Shaping a Minibinder Against a Mycobacteriales Ester Cyclase

The surface our binder covers is a stretch of beta sheet on an ester cyclase from Mycobacteriales, together with neighbouring loops and part of a helix. Hydrophobic and aromatic side chains lie across the strands, accompanied by several acidic ones and an arginine.

The target sequence is: MAAAEIADRYERYIDACNAREFDRLGMFVADDVIASETATGLDAYVRGLEDVVAGFPDYHWNIEQLVVEDGYIAARLTGTGTHRGEFRQVAATQRTVEVQELAVYRTDAGKIAQCWGDLGAVLRDELLSA

The starting binder, 73 residues long, is: QDKRIMKKLMKRSKRFLKEIAKRFKDDDDVDEDGDDIGDPDKEIKKIKRVLERLMEQYQEQKEKEDKKKKKKQ

The predicted pose of the binder on its target:
């Protein structure tokens, strides 16, 4: 699959996350996805995203940079949100956050098959540093 | 300032690569079904390449923004 098509699908994946269309993520993410911050499988992957939105109901993913080569994606995103729910054992603080996320993905047949991301850790560190 | 953010991102990217490389070496028994997963060293090199390209683009973008701000002054 061409790099431009992989990039377009990643942008649509992020659009789905921002629209909270998590029941459609199987279009973009493999059923057996391996992720660094969740258990293996699409259901666990979706729950990880739902946990972010539960902690930050207004969370927004904005793609800042996207590099695609050899079926791999490297992405830098700006995430913004207000901490209104418990997240990773940190009680709601009502603080507004703006964070940089780094993520690398392996794609297979146009779907995310593996994800190395740091969003959960970055958000927890931001909440604890203030 | 953007320089602090850039330093943090550079440190995170290096730590990230170390963690990825360790996981490939520790997961030897995963390859019995993974005919499509090639040589771990080759896959680590691909990951390193896309992440390095991302960070190089970031640095270039920040240098252009800094030069643009100086010209406006």
């Amino acid at each position: 699959m061409a790099a431009a098509e992989i990039a377009d699908r990643y942008e649509r994946y992020i659009d789905a996350c921002n629209a909270r269309e998590f029941d459609r993520l199987g279009m973009f993410v493999a059923d057996d996805v391996i992720a660094s911050e969740t258990a293996t499988g699409l259901d666990a992957y979706v729950r990880g995203l739902e946990d972010v939105v539960a902690g930050f109901p207004d969370y927004h993913w904005n793609i800042e940079q996207l590099v695609v080569e050899d079926g791999y994606i490297a992405a830098r995103l700006t995430g913004t949100g207000t901490h209104r729910g418990e997240f990773r054992q940190v009680a709601a603080t009502q603080r507004t956050v703006e964070v940089q996320e780094l993520a690398v993905y392996r794609t297979d047949a146009g779907k995310i098959a593996q994800c190395w991301g740091d969003l959960g850790a970055v958000l927890r560190d931001e909440l604890l540093s203030a | 300032q953007d320089k602090r953010i850039m330093k943090k991102l550079m440190k995170r990217s290096k730590r990230f690569l170390k963690e990825i490389a360790k996981r490939f070496k520790d997961d030897d028994d995963v390859d019995e079904d993974g005919d499509d997963i090639g040589d771990p060293d080759k896959e680590i090199k691909k990951i390193k390449r896309v992440l390095e390209r991302l960070m190089e683009q970031y640095q270039e973008q920040k240098e252009k923004e800094d030069k643009k701000k100086k010209k406006k002054q």

Nothing here is measured; every structure and outcome is a computed prediction.

The binder presents two helices. The first meets target Gln100, Leu102, Trp116 and Asp118, while the second runs across target residues Gln65 to Arg76. Each step makes three mutations together in the template, meaning the best binder so far, so we can rarely assign an outcome to any one of them.

We begin with F16I, Y58F and K68R. Binder Phe16 rests on target Ala103 and Gly117, Tyr58 lies against target Gln65 and Arg76, and Lys68 has no lasting partner. Would swapping the template for this variant improve our binder? No, the prediction is a setback. Ile16 shifts to target Leu102, Phe58 keeps the tyrosine's neighbours, and binder Gln57 loses its hydrogen bond to target Gln65. These contacts identify no clear culprit.

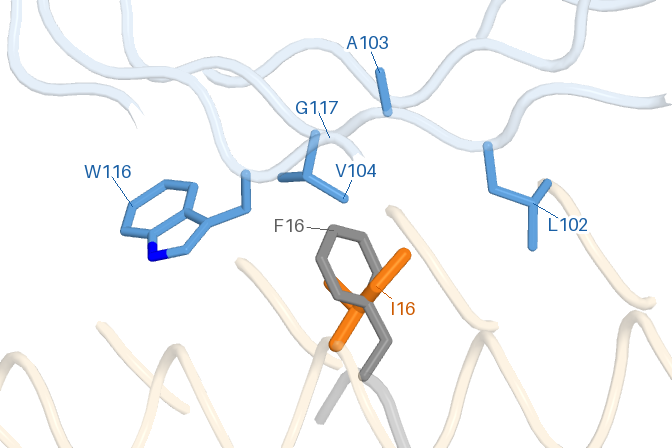
F16I, with the old side chain gray, the new one orange, and target residues including Leu102, Ala103 and Gly117 blue. In every panel, a dashed line is a polar contact in that particular model; the text counts only contacts that most of the models share.

Now combine F16I with D28I, in a loop free of the target, and E43I, replacing a glutamate hydrogen-bonded to target Tyr72. What is the binding verdict? Indifferent: no real change is predicted. Ile16 again finds target Leu102, and Ile43 leans on target Tyr72, so nonpolar contact may compensate for the missing hydrogen bond.

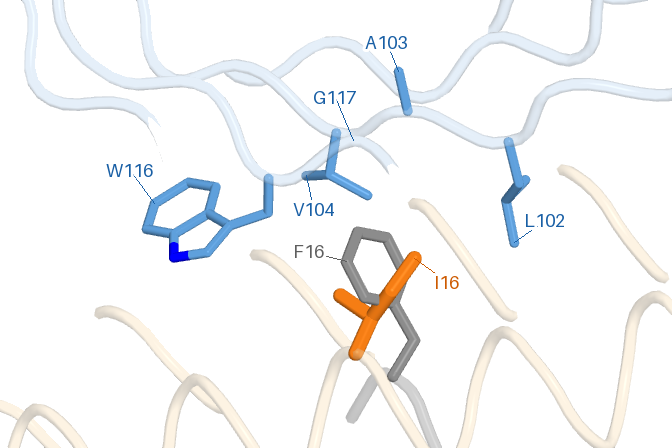
F16I beside target Leu102, Val104 and Trp116.

Binder Ile20 and Ile47 both touch target Trp116, with Ile47 also reaching target Tyr72, while Tyr58 sits against target Gln65 and Arg76. Is complex formation favoured or disfavoured by I20V, I47A and Y58F? Neither, in the model. Val20 and Phe58 keep their partners, Ala47 retains only target Tyr72, and binder Gln57 again loses its hydrogen bond. Some trimming here appears tolerable.

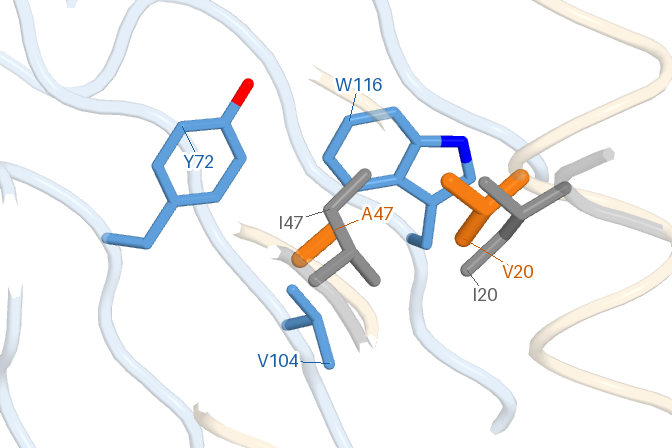
I47A and I20V with target Tyr72, Val104 and Trp116.

Consider F16I alongside R53K and Q61E. Binder Arg53 touches target Val67 and forms a salt bridge with target Glu69, while Gln61 only grazes target Arg76. Is this worth doing? Probably, yes: a gain in binding is predicted, and the variant becomes the template. Lys53 preserves the arginine's contacts, Ile16 meets target Leu102, and Glu61 forms a salt bridge with target Arg76. Since F16I brings no gain in its earlier combinations, the new charge pair is the likeliest explanation.

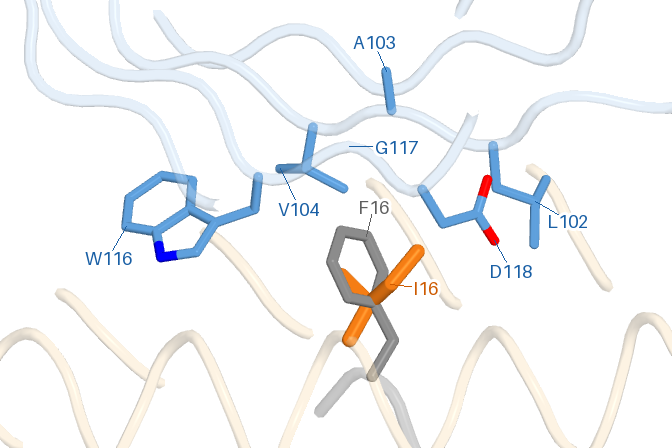
F16I near target Leu102, Trp116 and Asp118.

Binder Val50 nestles among target Val67, Glu69, Tyr72 and Ala74, whereas Glu19 and Gln57 only skim the surface. Does binding survive E19M, V50S and Q57Y intact? No, it is predicted to weaken sharply. The binder cannot be placed reliably, leaving no contacts to read, but a polar serine plausibly suits the valine's largely nonpolar niche poorly.

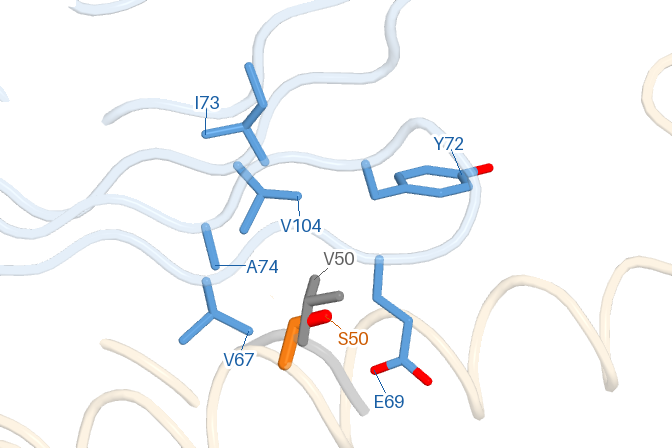
V50S with target Val67, Glu69, Tyr72 and Ala74.

Next come L9N, E19P and R49E. Binder Leu9 lies on target Gln100 and Leu102, Glu19 brushes target Ser36 and Trp116, and Arg49 pairs with target Glu69 and Asp70. Would this variant improve on the template? No, a large setback is predicted. Asn9 and Pro19 hold no steady contact, and Glu49 puts negative charge beside target Glu69. Lost packing, repulsion and a proline within a helix could all contribute.

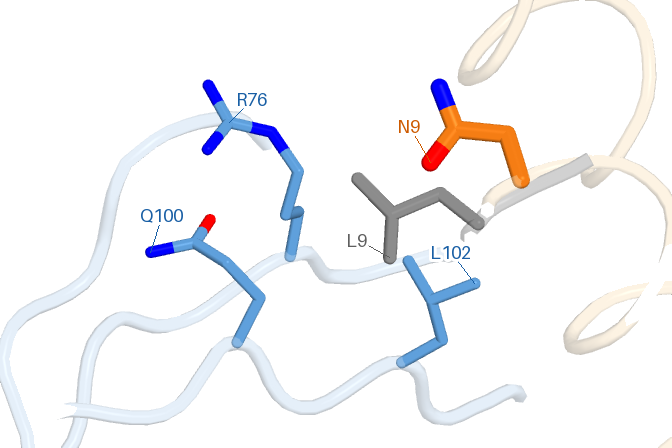
L9N with target Arg76, Gln100 and Leu102.

Binder Arg49 and Lys53 both pair with target Glu69, and Leu54 covers target Gln65, Ala74, Ala75 and Arg76. What is the verdict on R49E, K53R and L54V? Unfavourable: much weaker predicted binding, with no dependable arrangement of the complex. K53R merely restores the starting residue, so suspicion falls on the charge reversal, perhaps compounded by the smaller valine.

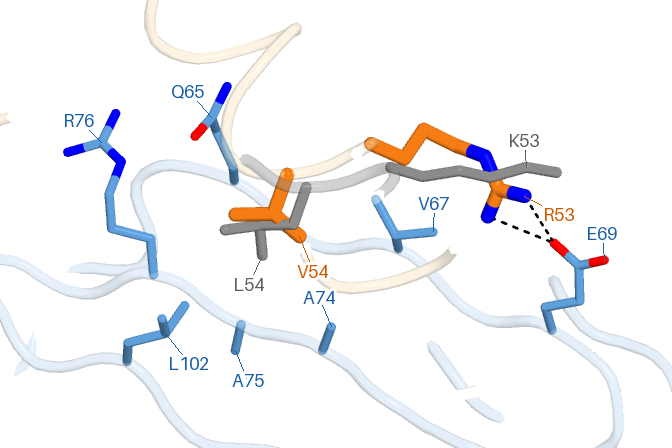
L54V and K53R with target Gln65, Val67, Glu69 and Arg76.

Take I16L, E43V and V50F. Binder Ile16 touches target Leu102, Glu43 hydrogen-bonds to target Tyr72, and Val50 occupies its niche beside that ring. Is complex formation favoured or disfavoured? Strongly disfavoured, according to the model, which finds no convincing placement. Phenylalanine may simply be too bulky for the valine's space.

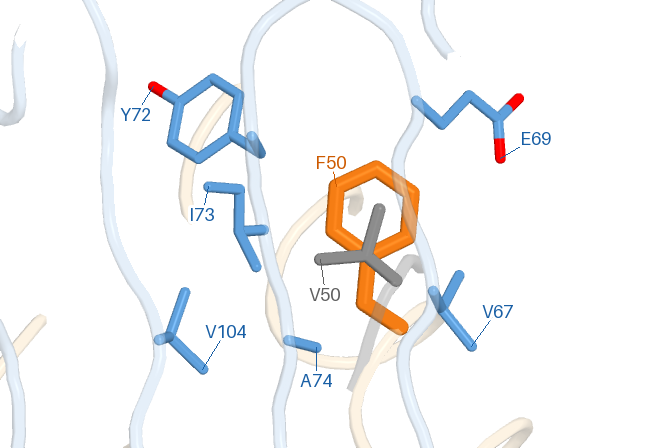
V50F among target Val67, Tyr72, Ala74 and Val104.

Binder Arg12 hydrogen-bonds to the target backbone at Gln100 and pairs with target Asp118. Lys46 rests against target Asp70 and Tyr72, and Gln57 makes only glancing contact. Are R12A, K46E and Q57K worth making? Probably not; binding is predicted to fall steeply. Ala12 touches target Leu102 without the arginine's polar links, and Glu46 sits by the like-charged target Asp70. These costs apparently outweigh a new hydrogen bond from Lys57 to the backbone of target Leu66.

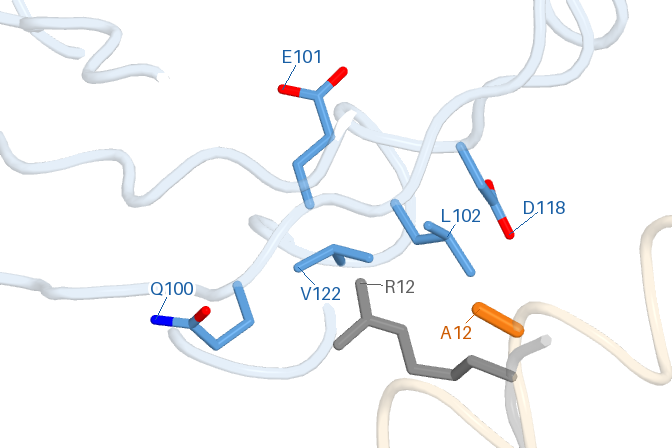
R12A with target Gln100, Leu102 and Asp118.

Stay with that arginine and its links to target Gln100 and Asp118. R12Q now comes with K64A and K68R, at binder lysines that have no regular partner. Does binding survive intact? Yes, and it is predicted to improve, so all three mutations enter the template. Gln12 gives up the salt bridge but hydrogen-bonds to the target backbone at Gln100 and Leu102, while binder Lys8 pairs with target Glu126. An amide can both donate and accept hydrogen bonds, which probably suits this exposed strand backbone.

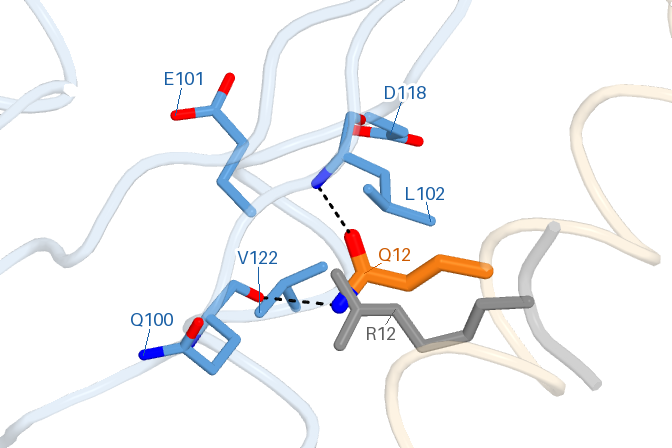
R12Q with target Gln100, Leu102, Asp118 and Val122.

The next step is K8S, I20V and Q57L. Binder Lys8 holds that salt bridge, Ile20 touches target Trp116, and Gln57 brushes target Gln65 and Val67. Would the swap improve our binder? Yes, an improvement is predicted, and this becomes the template. Ser8 loses the bridge, while Val20 keeps its contact. Leu57 and binder Tyr58 take over backbone hydrogen bonding to target Gln65 from binder Leu54, binder Glu61 also bonds to that glutamine, and binder Lys22 pairs with target Glu37. The gain may reflect this broader resettling.

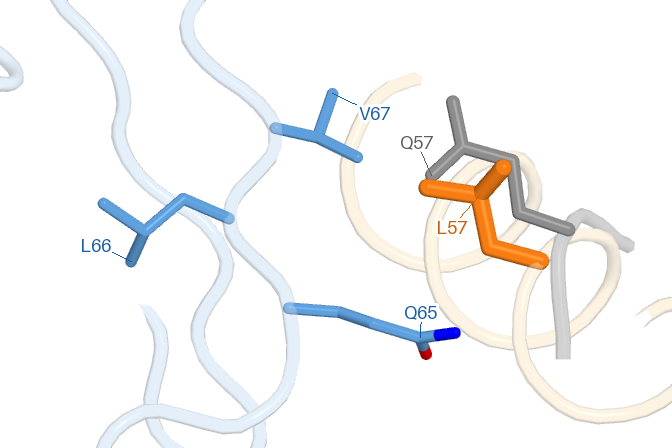
Q57L beside target Gln65, Leu66 and Val67.

Binder Gln12 holds the target backbone, Val50 fills its niche, and Lys53 pairs with target Glu69. What is the verdict on Q12N, V50K and K53V? Unfavourable: predicted binding is far weaker, and no trustworthy complex emerges. A shorter amide, a charge forced among nonpolar groups and a forfeited salt bridge are all plausible causes.

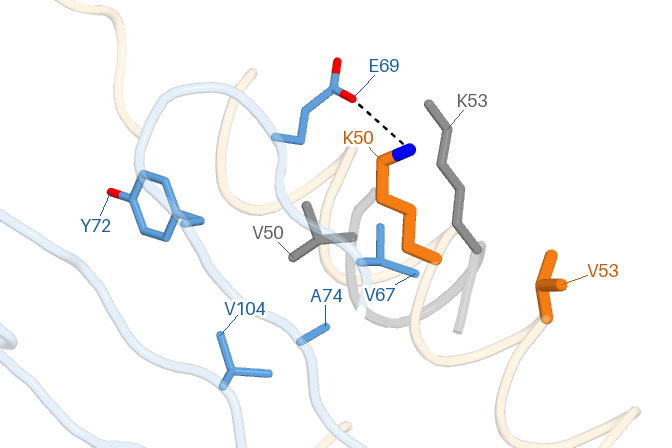
V50K and K53V with target Val67, Glu69 and Tyr72.

Now consider L9F, E19R and R49Q. Binder Leu9 spans target Arg76, Gln100 and Leu102, Glu19 scarcely reaches target Trp116, and Arg49 bridges to target Glu69. Is complex formation favoured or disfavoured? Disfavoured, by prediction. Arg19 gains hydrogen bonds to the target backbone at Ala35 and Cys115, but Phe9 retains only target Leu102, and the salt bridges from binder positions 49 and 61 disappear. The losses seem to dominate.

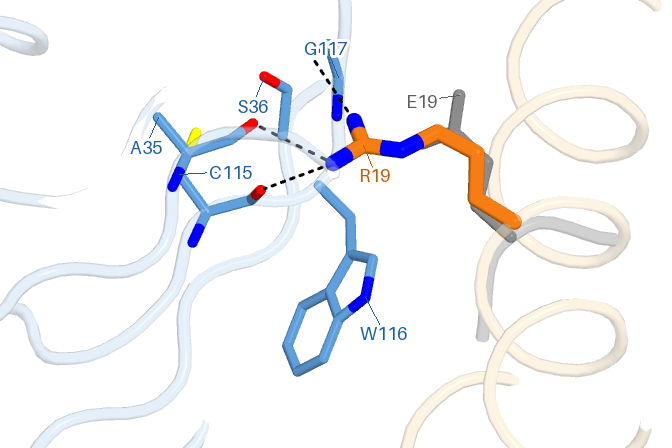
E19R with target Ala35, Cys115 and Trp116.

Binder Phe24 lightly touches target Trp116, Leu54 spreads over target Gln65 to Val67 and Ala74 to Arg76, and Tyr58 engages target Gln65 and Arg76. Are F24Y, L54V and Y58W worthwhile? Not for binding; no change is expected. Tyr24 stays peripheral, Trp58 preserves the tyrosine's contacts, and Val54 keeps target Val67 and Ala74. Binder Leu57 now leans on target Gln65, possibly compensating for the valine's shorter reach.

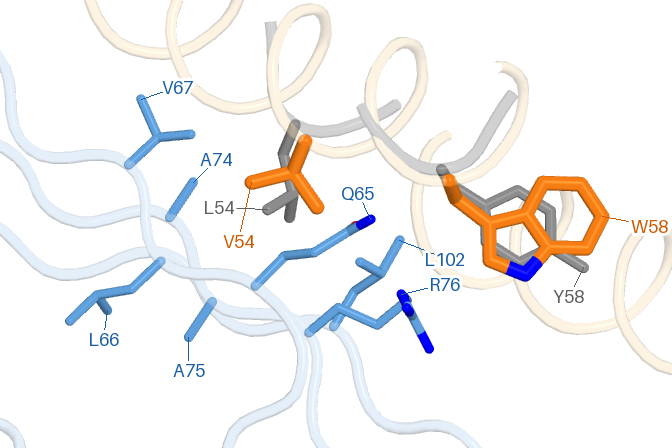
L54V and Y58W with target Gln65, Val67, Ala74 and Arg76.

K46R, V50L and L54Y enlarge the lysine beside target Asp70 and Tyr72, and the valine and leucine that share target Val67 and Ala74. Does binding come through intact? No, it weakens greatly in the prediction. Arg46 pairs with target Asp70, Leu50 reaches target Ile73, and Tyr54 hydrogen-bonds to target Arg76, yet the first helix loses salt bridges to target Glu37 and Glu126. Extra bulk under one helix may unseat the other.

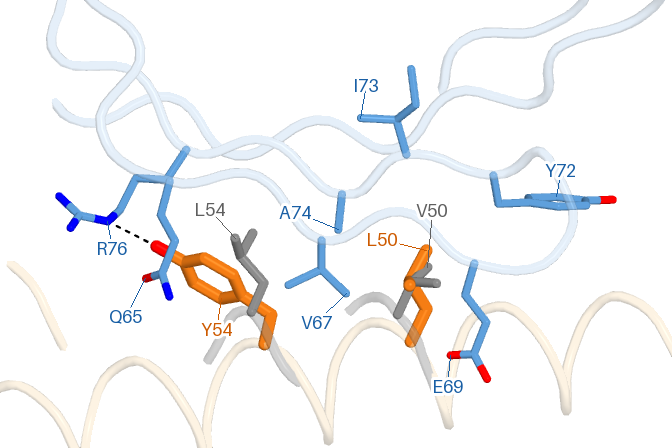
L54Y and V50L with target Val67, Tyr72, Ala74 and Arg76.

Binder Gln12 bonds to the target backbone, Lys53 to target Glu69, and Glu61 to target Gln65 and Arg76. Would Q12M, K53R and E61M improve on the template? No, the model gives a major setback. Met12 touches target Leu102 and Asp118 without hydrogen bonding, Arg53 keeps only target Val67, and Met61 hardly engages. Methionine seems a poor substitute where the partners are polar.

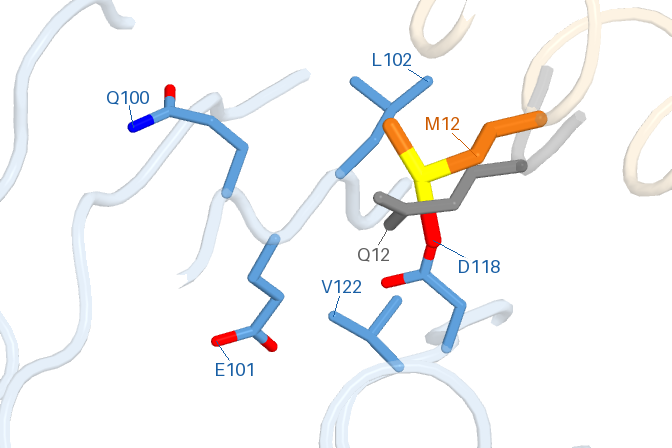
Q12M beside target Gln100, Leu102 and Asp118.

Turn to L9R, E43M and L54A. Both binder leucines lie on the sheet next to target Arg76, and Glu43 bonds to target Tyr72. What is the verdict here? Unfavourable: far weaker predicted binding, with no reliable docking. Alanine probably leaves much of the leucine's patch uncovered, and Arg9 may repel target Arg76.

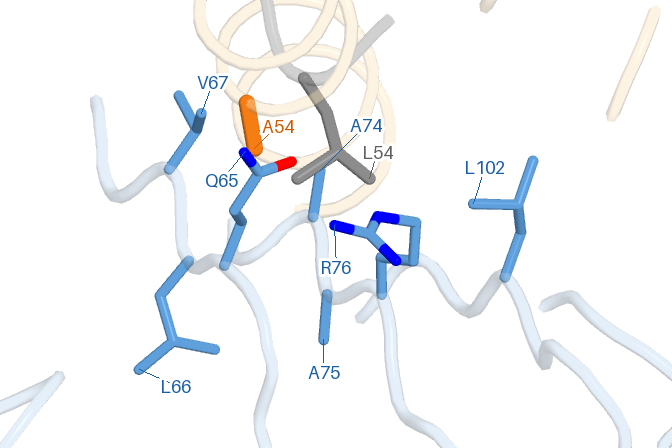
L54A, laid onto the template's pose, with target Gln65, Val67, Ala74 and Arg76.

Binder Ser13 just reaches target Leu102, Val20 touches target Trp116, and Glu61 holds target Gln65 and Arg76. Do S13M, V20I and E61W favour or disfavour the complex? They are predicted to disfavour it. Met13 and Ile20 change little at the interface, but Trp61 merely brushes target Gln65, again suggesting that the glutamate's polar links matter.

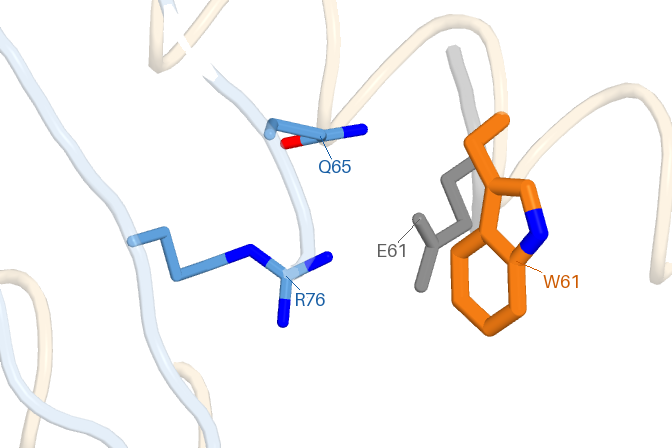
E61W with target Gln65 and Arg76.

Consider E19Q, R49N and L51V. Binder Glu19 grazes target Trp116, Arg49 pairs with target Glu69, and Leu51 rests on target Val104. Is this step worth taking? Not for binding, where no change is expected. Gln19 and Val51 make only light contact, while Asn49 hydrogen-bonds to target Glu69, perhaps standing in for the salt bridge.

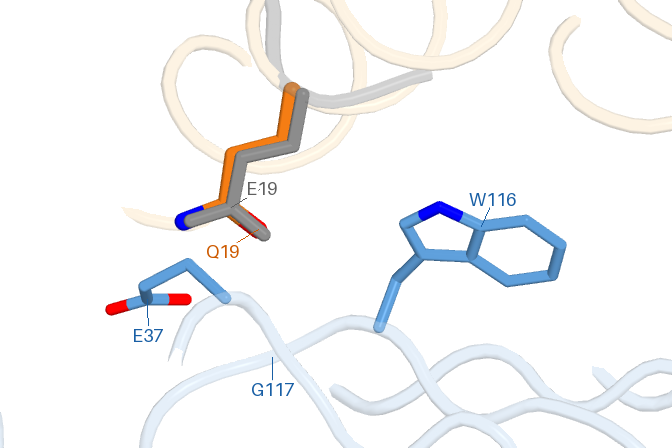
E19Q near target Glu37, Trp116 and Gly117.

The best design overall is therefore the template carrying K8S, R12Q, F16I, I20V, R53K, Q57L, Q61E, K64A and K68R. Its interface is modelled confidently, and its predicted binding is far better than the starting binder's.

Its sequence is: QDKRIMKSLMKQSKRILKEVAKRFKDDDDVDEDGDDIGDPDKEIKKIKRVLEKLMELYQEEKEAEDKRKKKKQ

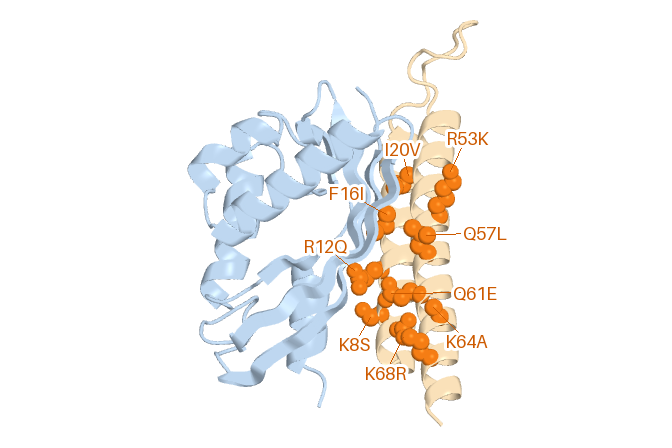
The whole final complex, target pale blue and binder pale orange, with side chains that differ from the start as orange spheres.

So what does this target want? The predictions favour medium-sized aliphatic side chains over its sheet: binder Leu9 and Ile16 on target Leu102, valine or isoleucine at binder position 20 on target Trp116, and binder Val50 and Leu54 over target Val67 and Ala74. Every variant replacing Val50 fares far worse, although always in company with other mutations. Position 54 tolerates valine in one combination, while variants with alanine or tyrosine there fall sharply.

Around that core, the predictions favour matched polar partners: glutamine at binder position 12 for the target backbone at Gln100 and Leu102, glutamate at 61 for target Gln65 and Arg76, and backbone hydrogen bonds from 57 and 58 to target Gln65. Binder positions 46, 49 and 53 suit positive charges facing target Glu69 and Asp70, though asparagine can serve at 49. The predictions argue against acidic residues at 46 or 49, polar residues at 9, nonpolar replacements at 12 or 61, and added bulk at 50 and 54, even when that bulk brings new local contacts.